Target, a thioredoxin domain-containing protein from Hypocreales: MSVVDITSKAQFDKLVEDNPYVALQAHASWCGPCKAISPFFVKHADALTKPNAVAFARFDTDDVPDLAFELGVRSIPAFYFFEKGDKSGSLQGANPPALKKSVEELAAKATDAPAAGADAPADKAEDAPLKTDENF

Starting design, a 94-residue minibinder: GYMAKVVPKEYEGLPPPLYFSFKSEEEAEKFIEKLYKKYPKVKKAYLLTKEELEKYGFDENTEIVEVSAEEAIEFFEEWLELMKEYYPDFEFEN

Folding the sequences together gives this model.
């Protein structure tokens, strides 16, 4: 299964550091609707995952409450999309067309980049100070 | 937009409802008619009221992908195939 199960915020931060494009599902073990939409999410992950470029993950909001709080999770299932370390969008509910469009648009950015496999990690940690901010 | 809720069959919370969004009431009603015609054993399909949209956490700030009636049918059919693959005891007939 291509979907990464996130058990800590640090694990998720690492995944986003290693993959410029990430789709994240927020769920819980007691959530029946999460189980129904998950087959779509897994199918998309199987089709669109690209090592070191496009990753699919999920986390249980009860197990990783600090990540749920940071994302502002109000209801589940919910999906969050990340581009080069920053949240770029979100989606909530069991809506298959919206999920498909969101993940396909995310993954297309990895394939539309010139030589995406060659230049996609231009923001590697050693030469990409994620914020070029200076001290006051 | 206009959102239709589909309850494919009555298993104690499974499968849960699916939601589809449309640009018009007429397109949503066309989907519902096509759905029942092709899958007459669907338990329930209907348009959500404004109050129901808010109750389920859908409001005017929710980003929505609107589809045609035909596209919604295609998504429903794909969902049936995926449910059968992921849940071996799941069965849903024409």
């Amino acid at each position: 299964m291509s979907v990464v199960d996130i058990t800590s915020k640090a694990q998720f931060d690492k995944l986003v550091e290693d993959n410029p494009y990430v789709a994240l599902q927020a769920h819980a073990s007691w959530c029946g609707p999460c189980k129904a939409i998950s087959p779509f999410f897994v199918k998309h992950a199987d089709a669109l995952t690209k090592p070191n470029a496009v990753a699919f993950a999920r986390f249980d909001t009860d197990d990783v409450p600090d990540l749920a709080f940071e994302l502002g999770v109000r209801s589940i299932p919910a999906f969050y999309f990340f581009e080069k370390g920053d949240k770029s969008g979100s989606l909530q509910g069991a809506n298959p067309p919206a999920l498909k469009k969101s993940v396909e648009e995310l993954a297309a950015k990895a394939t539309d980049a010139p030589a995406a496999g060659a230049d996609a990690p231009a923001d590697k940690a050693e030469d990409a100070p994620l914020k070029t901010d200076e001290n006051f | 937009g206009y959102m239709a809720k589909v309850v494919p069959k009555e298993y104690e919370g499974l499968p849960p409802p699916l939601y589809f969004s449309f640009k018009s009431e007429e397109e949503a009603e066309k989907f519902i008619e096509k759905l029942y015609k092709k899958y007459p054993k669907v338990k329930k399909a209907y348009l959500l009221t404004k109050e129901e949209l808010e109750k389920y956490g859908f409001d005017e700030n929710t980003e929505i992908v609107e589809v045609s009636a035909e596209e919604a049918i295609e998504f429903f059919e794909e969902w049936l195939e995926l449910m059968k693959e992921y849940y071996p005891d799941f069965e849903f007939e024409n």

The site had two main parts. One was the target's helix running from Gly32 to Asp46, which presented Pro33, Ala36, Pro39 and Phe40, along with the charged Lys35 and Lys43. The other was the stretch from Gln92 to Lys101, where a loop led into a helix beginning with Pro96 and Pro97.

The binder laid its third helix across both parts. Its second strand made a backbone hydrogen bond with target Ala94, and its loops supplied further contacts. All the structures and binding outcomes here are predictions, with no experimental measurements behind them.

The first mutant was L82F, in the binder's third helix, where Leu82 rested against target Pro39, Phe40 and Lys43. In this binder, L82F was predicted to reduce binding. The mutant could not be placed on the target with confidence, so its contacts were unknown. A rigid aromatic ring may have fitted this spot less well than the smaller, branched leucine.

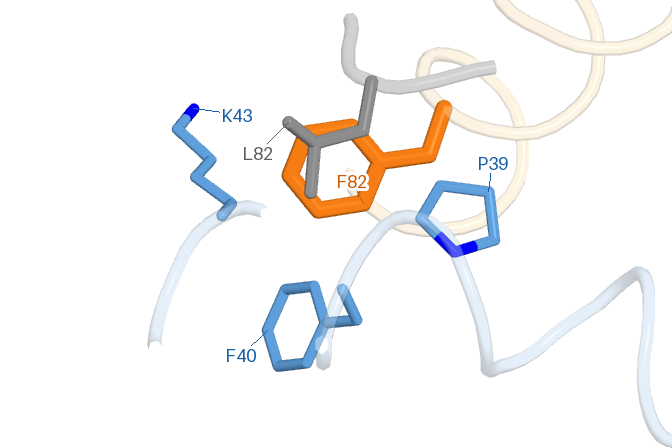
L82F beside target Pro39, Phe40 and Lys43, with the old side chain in gray, the new one in orange and target residues in blue. The close-ups each come from a single predicted structure, whose polar contacts are dashed; the description keeps to bonds found in a majority of the models.

F75Y added a hydroxyl to Phe75, a residue of the same helix that lay against target Pro96, Pro97 and Lys100. For the modelled complex, this was a roughly affinity-neutral change, and the starting design stayed. Tyrosine kept the same partners, while binder Pro16 picked up target Gly32. Aromatic faces pack well on proline rings, and that feature was probably what mattered.

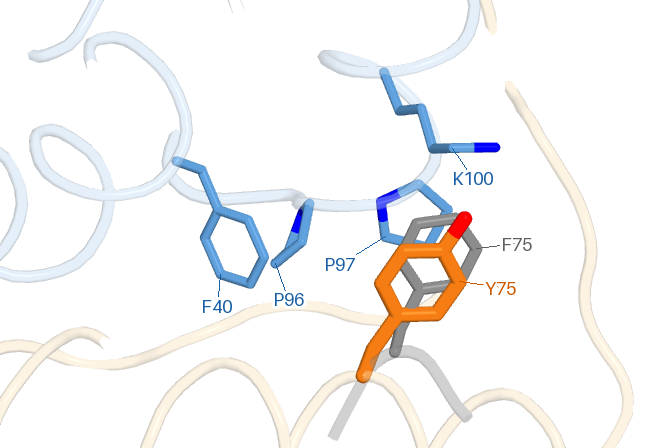
F75Y with target Phe40, Pro96, Pro97 and Lys100.

F75R replaced that same proline-facing ring with a long, positive side chain. With F75R in place, predicted binding fell sharply, and no reliable pose emerged. Taken with the tyrosine result, this suggested a need for an uncharged ring here. Repulsion from target Lys100 may have added to the cost.

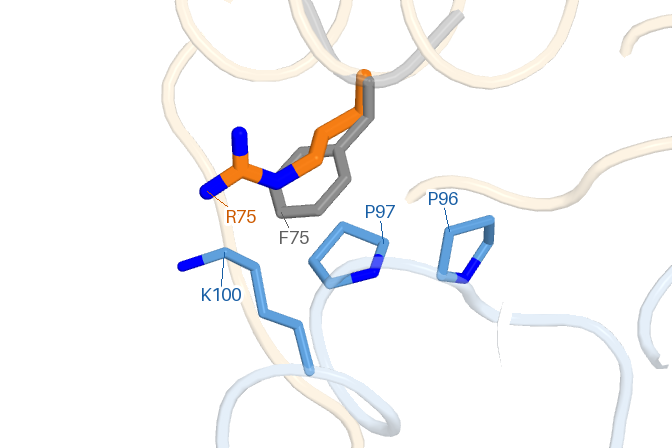
F75R laid onto the earlier design's pose, with target Pro96, Pro97 and Lys100.

Further along the third helix, Y86E changed a tyrosine that contacted target Pro39 and Val42. The mutation did not appreciably alter computed binding and was not kept. Glutamate still touched Pro39 but no longer Val42. Binder Tyr87 lost its hydrogen bond to the backbone of target Lys35, while binder Tyr56 gained one to the backbone of target Gln92, so gains and losses may have balanced.

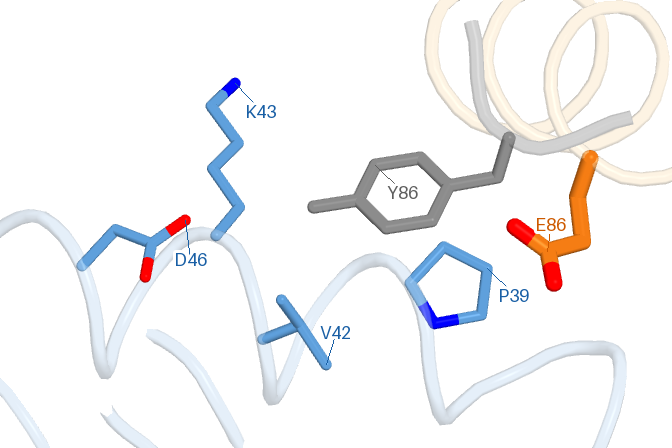
Y86E with target Pro39, Val42, Lys43 and Asp46.

Y19F+T62S paired a strand mutation with a loop mutation. Binder Tyr19 packed against target Ala94 and shared a backbone hydrogen bond with it, while Thr62 only grazed target Gln92. The pair was predicted to enhance affinity and became the best design so far. Phe19 kept both interactions, neither of which needed a hydroxyl, Ser62 had no steady partner on the target, and binder Leu18 gained target Ala36. The strand may have settled more snugly, but neither mutation could be credited alone.

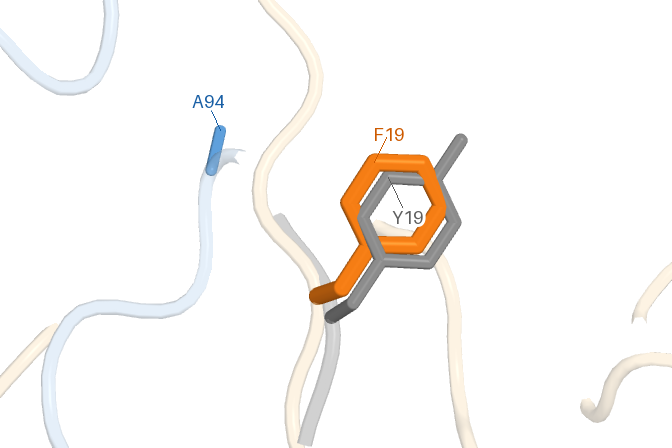
Y19F with target Ala94.

On that background came V65W+E78F. The binder's loop residue Val65 touched target Pro97, Ala98 and Lys101, and Glu78 in the third helix lay against target Phe40 and formed a salt bridge with Lys43. With both in place, expected binding dropped steeply, and the complex could not be modelled confidently. Crowding by the large rings or loss of the salt bridge could have contributed, but the effects were inseparable.

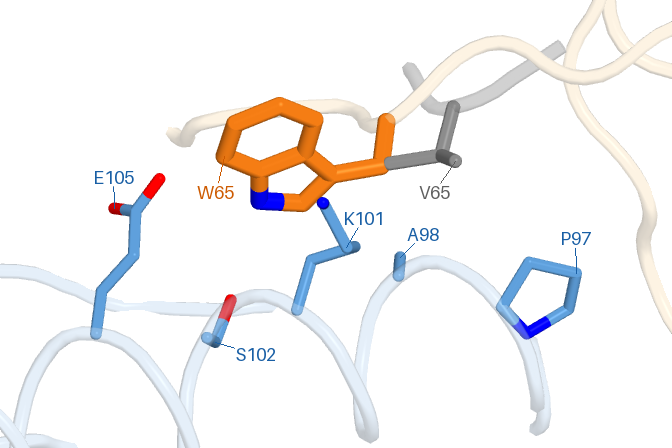
V65W with target Pro97, Ala98, Lys101, Ser102 and Glu105.

L14N put a polar amide in a binder loop where leucine had covered target Gly32. It reduced predicted binding. Asn14 only brushed target Trp30 and Gly32, and binder Leu18 lost target Ala36, although binder Phe58 gained target Gln92. A shorter side chain that prefers water was probably a poorer cover for the surface around a glycine.

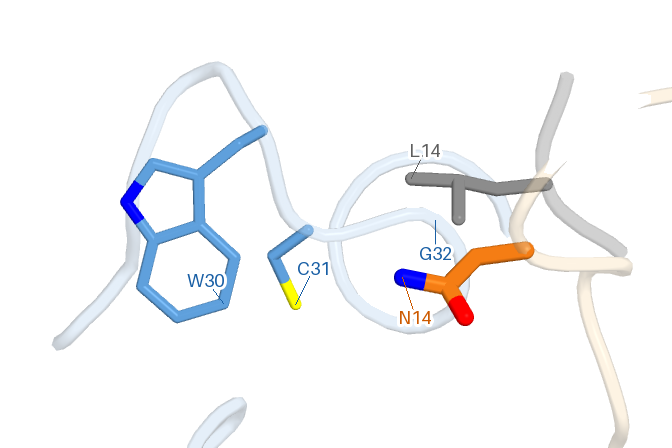
L14N with target Trp30, Cys31 and Gly32.

M83W enlarged a third-helix methionine that made only glancing contact with target Lys35, Ala36 and Pro39. It was computed to be a strongly affinity-reducing change and gave no trustworthy pose. Light contact need not mean spare room: flexible methionine may have fitted a gap, at the interface or within the binder, that could not take an indole.

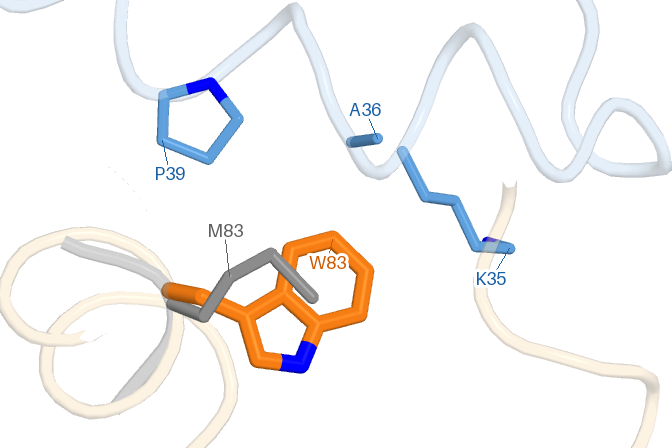
M83W laid onto the earlier design's pose, with target Lys35, Ala36 and Pro39.

L82W returned to the leucine seated on target Pro39, Phe40 and Lys43. With tryptophan there, modelled binding fell a long way. The ring kept all of those partners, and binder Met83 gained target Pro39, but binder Phe19 lost its packing against target Ala94. Since phenylalanine had also fared badly, extra bulk at position 82 plausibly disturbed how the rest of the binder sat.

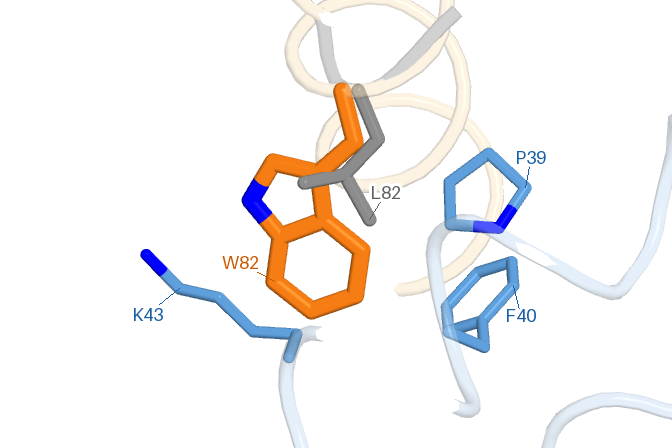
L82W with target Pro39, Phe40 and Lys43.

F75D+Y87F altered two binder aromatics. Phe75 by then contacted target Phe40 as well as Pro96, Pro97 and Lys100. Tyr87, just past the third helix, lay against target Lys35 and Pro39 and hydrogen-bonded to the Lys35 backbone. Together the mutations greatly reduced predicted binding and left the pose uncertain. A charge on a nonpolar patch echoed F75R, but removing the tyrosine's bonding hydroxyl could also have mattered.

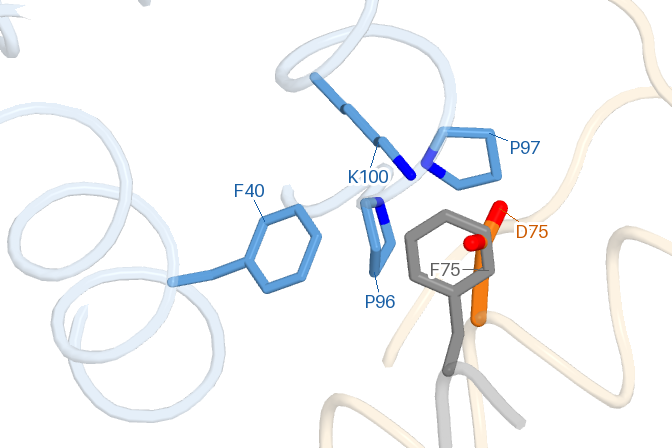
F75D with target Phe40, Pro96, Pro97 and Lys100.

E63Y replaced a loop glutamate that touched target Lys101 and sat near the like charge of target Glu105. For the complex, this was predicted to be a severely affinity-reducing change. With no dependable pose, the cause stayed open. Any relief from repulsion may have been outweighed by losing an acid near the lysine, or by the ring's bulk.

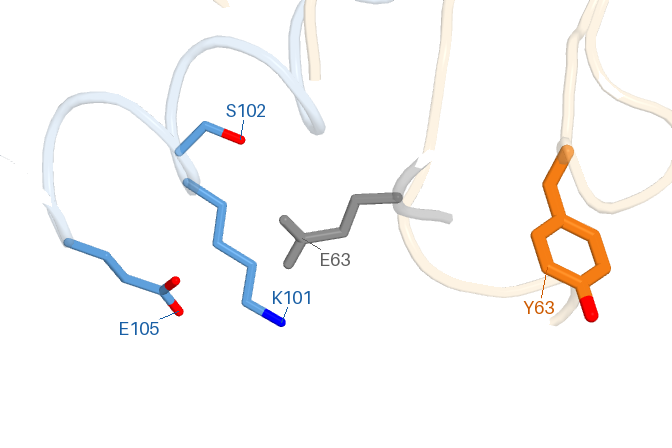
E63Y laid onto the earlier design's pose, with target Lys101, Ser102 and Glu105.

V67E introduced an acid where a loop valine rested on target Pro97. With V67E in place, computed binding fell heavily, and the binder found no convincing placement. A proline ring offers nothing to repay a carboxylate for shedding its water, which probably explained the preference for valine.

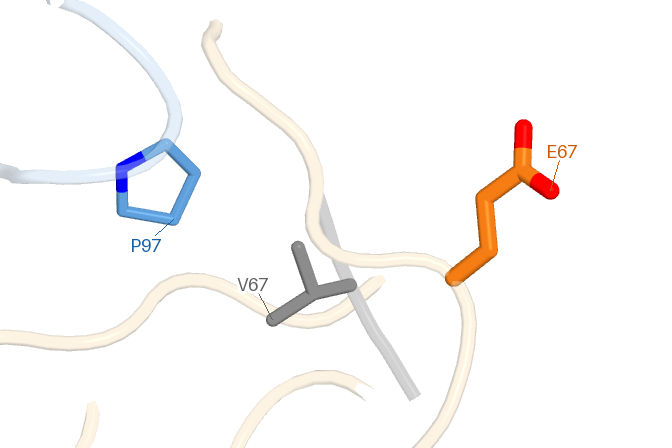
V67E with target Pro97.

E78R reversed the charge of the helix residue that touched target Phe40 and formed the salt bridge with target Lys43. In this binder, it boosted predicted binding, and it was carried forward with Y19F+T62S. Arg78 stayed on Phe40 but now had a like charge nearby in Lys43, so the local charges did not explain the gain.

Elsewhere, binder Phe19, Phe58 and Trp79 gained target Gly93, Gln92 and Pro39, respectively. Binder Pro16 and Leu18 let go of target Ala36, and binder Pro17 of target Pro33. A small shift of the whole binder may have been responsible, and the original salt bridge was apparently dispensable.

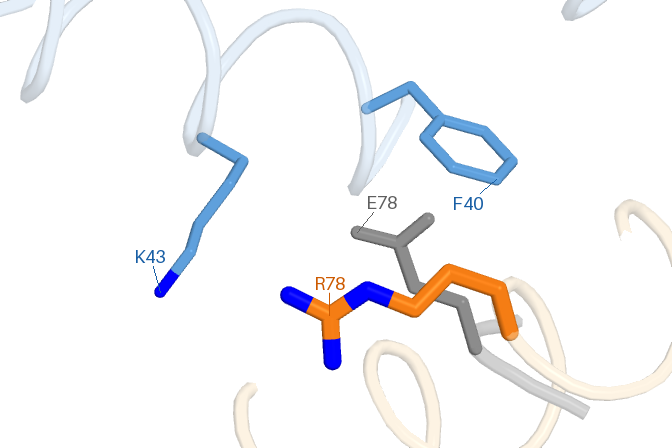
E78R with target Phe40 and Lys43.

Next was L14M+L82P. Binder Leu14 now only skimmed target Pro33 and Ala36, whereas Leu82 still sat on target Pro39, Phe40 and Lys43. The pair came out as strongly affinity-reducing in the prediction, without a credible pose. Proline lacks the backbone NH that a helix uses for hydrogen bonding, making L82P the likelier cause, although it was not tested alone.

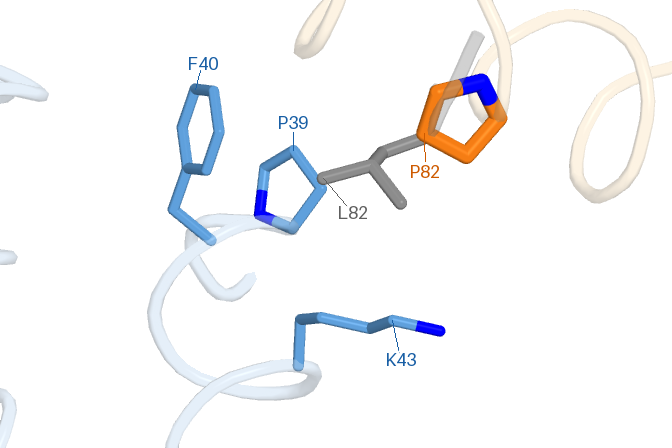
L82P laid onto the earlier design's pose, with target Pro39, Phe40 and Lys43.

L18K changed a second-strand leucine that was then in only faint contact with target Ala94 and Pro96. With lysine there, expected binding fell sharply, and the arrangement of the complex was unresolved. The surroundings were probably too nonpolar for a charge, or the leucine may have been supporting the binder's own fold.

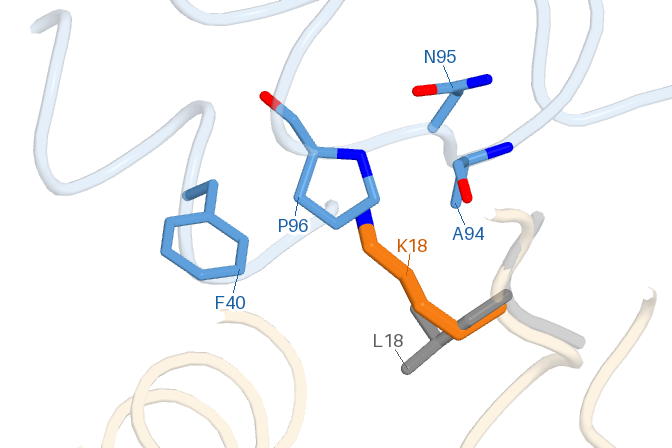
L18K laid onto the earlier design's pose, with target Phe40, Ala94, Asn95 and Pro96.

V65L added one carbon to the loop residue lying on target Pro97, Ala98 and Lys101. It weakened modelled binding. Leu65 kept Pro97 and Lys101 but lost Ala98. Binder Glu12 gained a salt bridge to target Lys35, and binder Leu14 and Pro17 reached target Trp30 and Pro33. Against that, binder Phe19 and Trp79 lost target Gly93 and Pro39, and binder Tyr87 lost a hydrogen bond to the backbone of target Ile37. Compact valine seemed to seat the binder better, which was also consistent with the earlier mutant containing V65W.

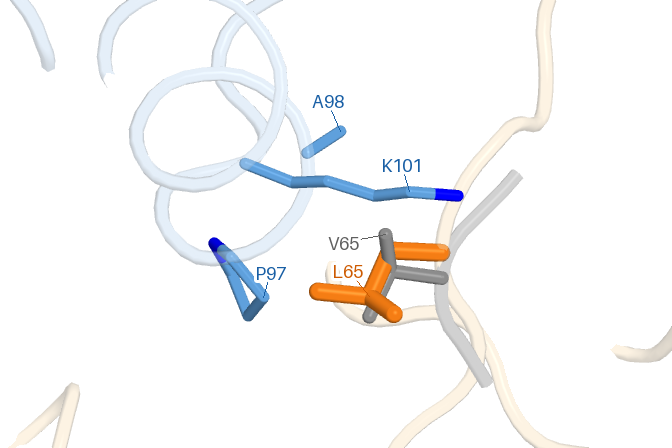
V65L with target Pro97, Ala98 and Lys101.

P17Y replaced a loop proline, just before the second strand, that scarcely reached target Ala94. It was an affinity-enhancing change in the computed complex and joined the best design so far. Tyr17 lay against target Pro33, binder Leu18 gained target Ala36 and Pro96, and binder Phe19 regained its packing with target Ala94. Binder Glu63 lost a salt bridge to target Lys101, and binder Trp79 and Met83 lost target Pro39. A ring against proline, with closer strand packing, probably outweighed those losses.

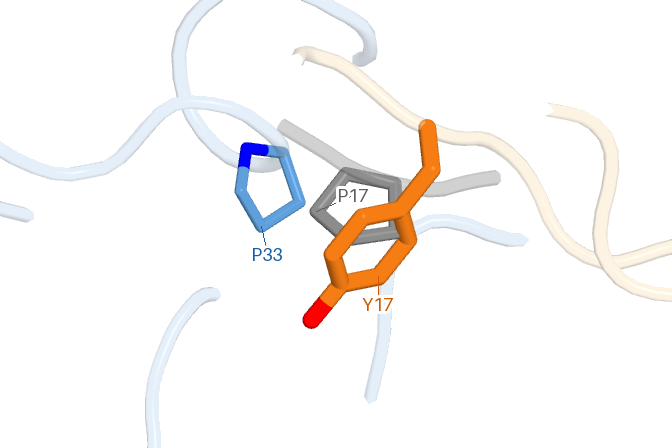
P17Y with target Pro33.

Next door, P16L changed a proline that lightly touched target Gly32, Pro33 and Ala36. With P16L in place, predicted binding rose, and the mutation was kept. Leu16 settled against Gly32 and Ala36, binder Leu14 gained target Gly32 and Lys35, and binder Met83 recovered target Pro39. Leucine's longer reach likely helped it cover the small residues at the start of the target's helix.

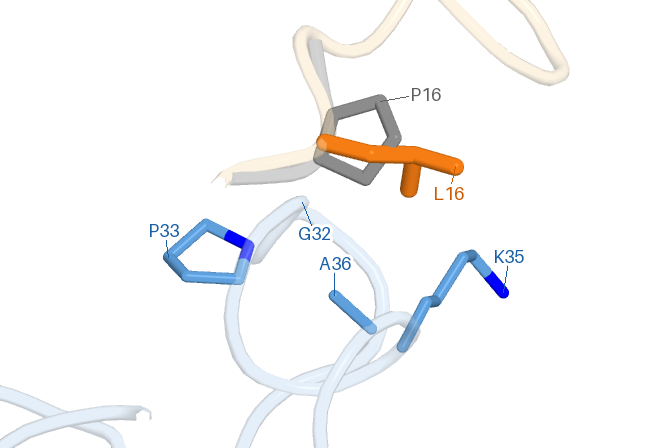
P16L with target Gly32, Pro33, Lys35 and Ala36.

L18W+Y86R changed the strand leucine contacting target Ala36 and Pro96, and the helix tyrosine contacting target Pro39 and Val42. The combination cut predicted binding substantially. Trp18 kept its partners and added target Ala94, but binder Phe19 lost its packing with target Gly93, Ala94 and Asn95. Arg86 kept Pro39, lost Val42 and came near target Arg58. Displacement of the strand, charge repulsion or both could have been responsible.

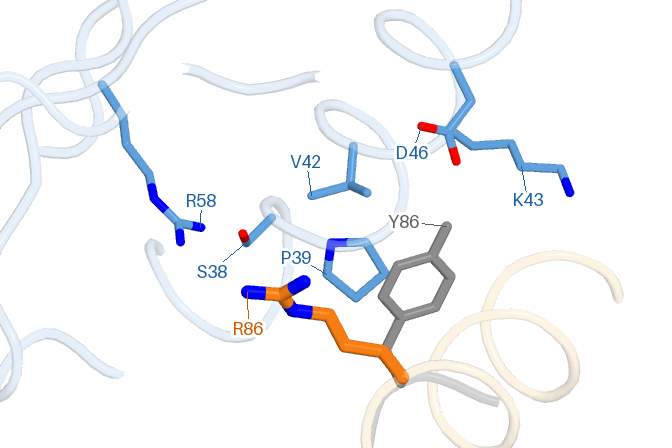
Y86R with target Ser38, Pro39, Val42, Lys43, Asp46 and Arg58.

The best design overall carried P16L+P17Y+Y19F+T62S+E78R. It had a confidently modelled interface and was predicted to bind far better than the starting design.

Its sequence: GYMAKVVPKEYEGLPLYLFFSFKSEEEAEKFIEKLYKKYPKVKKAYLLTKEELEKYGFDENSEIVEVSAEEAIEFFERWLELMKEYYPDFEFEN

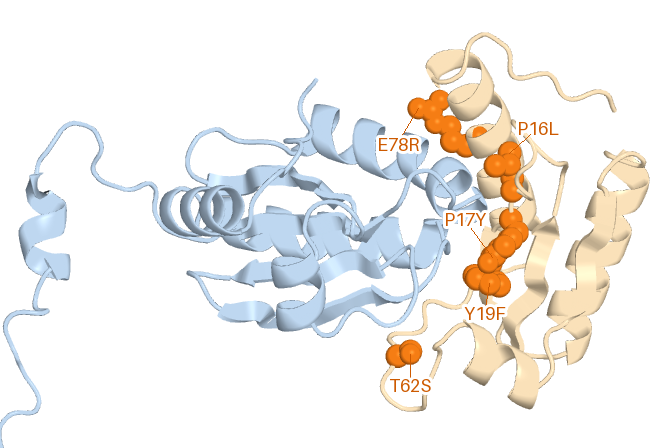
The whole final complex, with the target in pale blue, the binder in pale orange and the side chains that differ from the start as orange spheres.

For this target, the predictions favored closely fitted nonpolar cover over its prolines and their small neighbors. Around target Pro96 and Pro97, that meant an aromatic at binder position 75, where phenylalanine and tyrosine did about equally well, and compact valines at 65 and 67. Over target Pro39 and Phe40, leucine at binder position 82 beat both larger rings. Near target Gly32, Pro33 and Ala36, the preferred binder residues were leucines at 14, 16 and 18 and tyrosine at 17.

The favored design also kept the backbone hydrogen bond from binder position 19 to target Ala94, and the bond from binder Tyr87 to the backbone of target Lys35. Binder Phe20, Phe58 and Trp79 added aromatic packing, though they were never varied. Charges were harder to judge by eye: arginine beat glutamate at 78, and glutamate beat tyrosine at 63, each despite a nearby like charge on the target.

The predictions argued against charged side chains at binder positions 18, 67 and 75, extra bulk at 65, 82 and 83, a short polar residue at 14 and, less certainly, proline within the third helix. The room for larger side chains lay at 16 and 17, where loop prolines had left the start of the target's helix only lightly covered.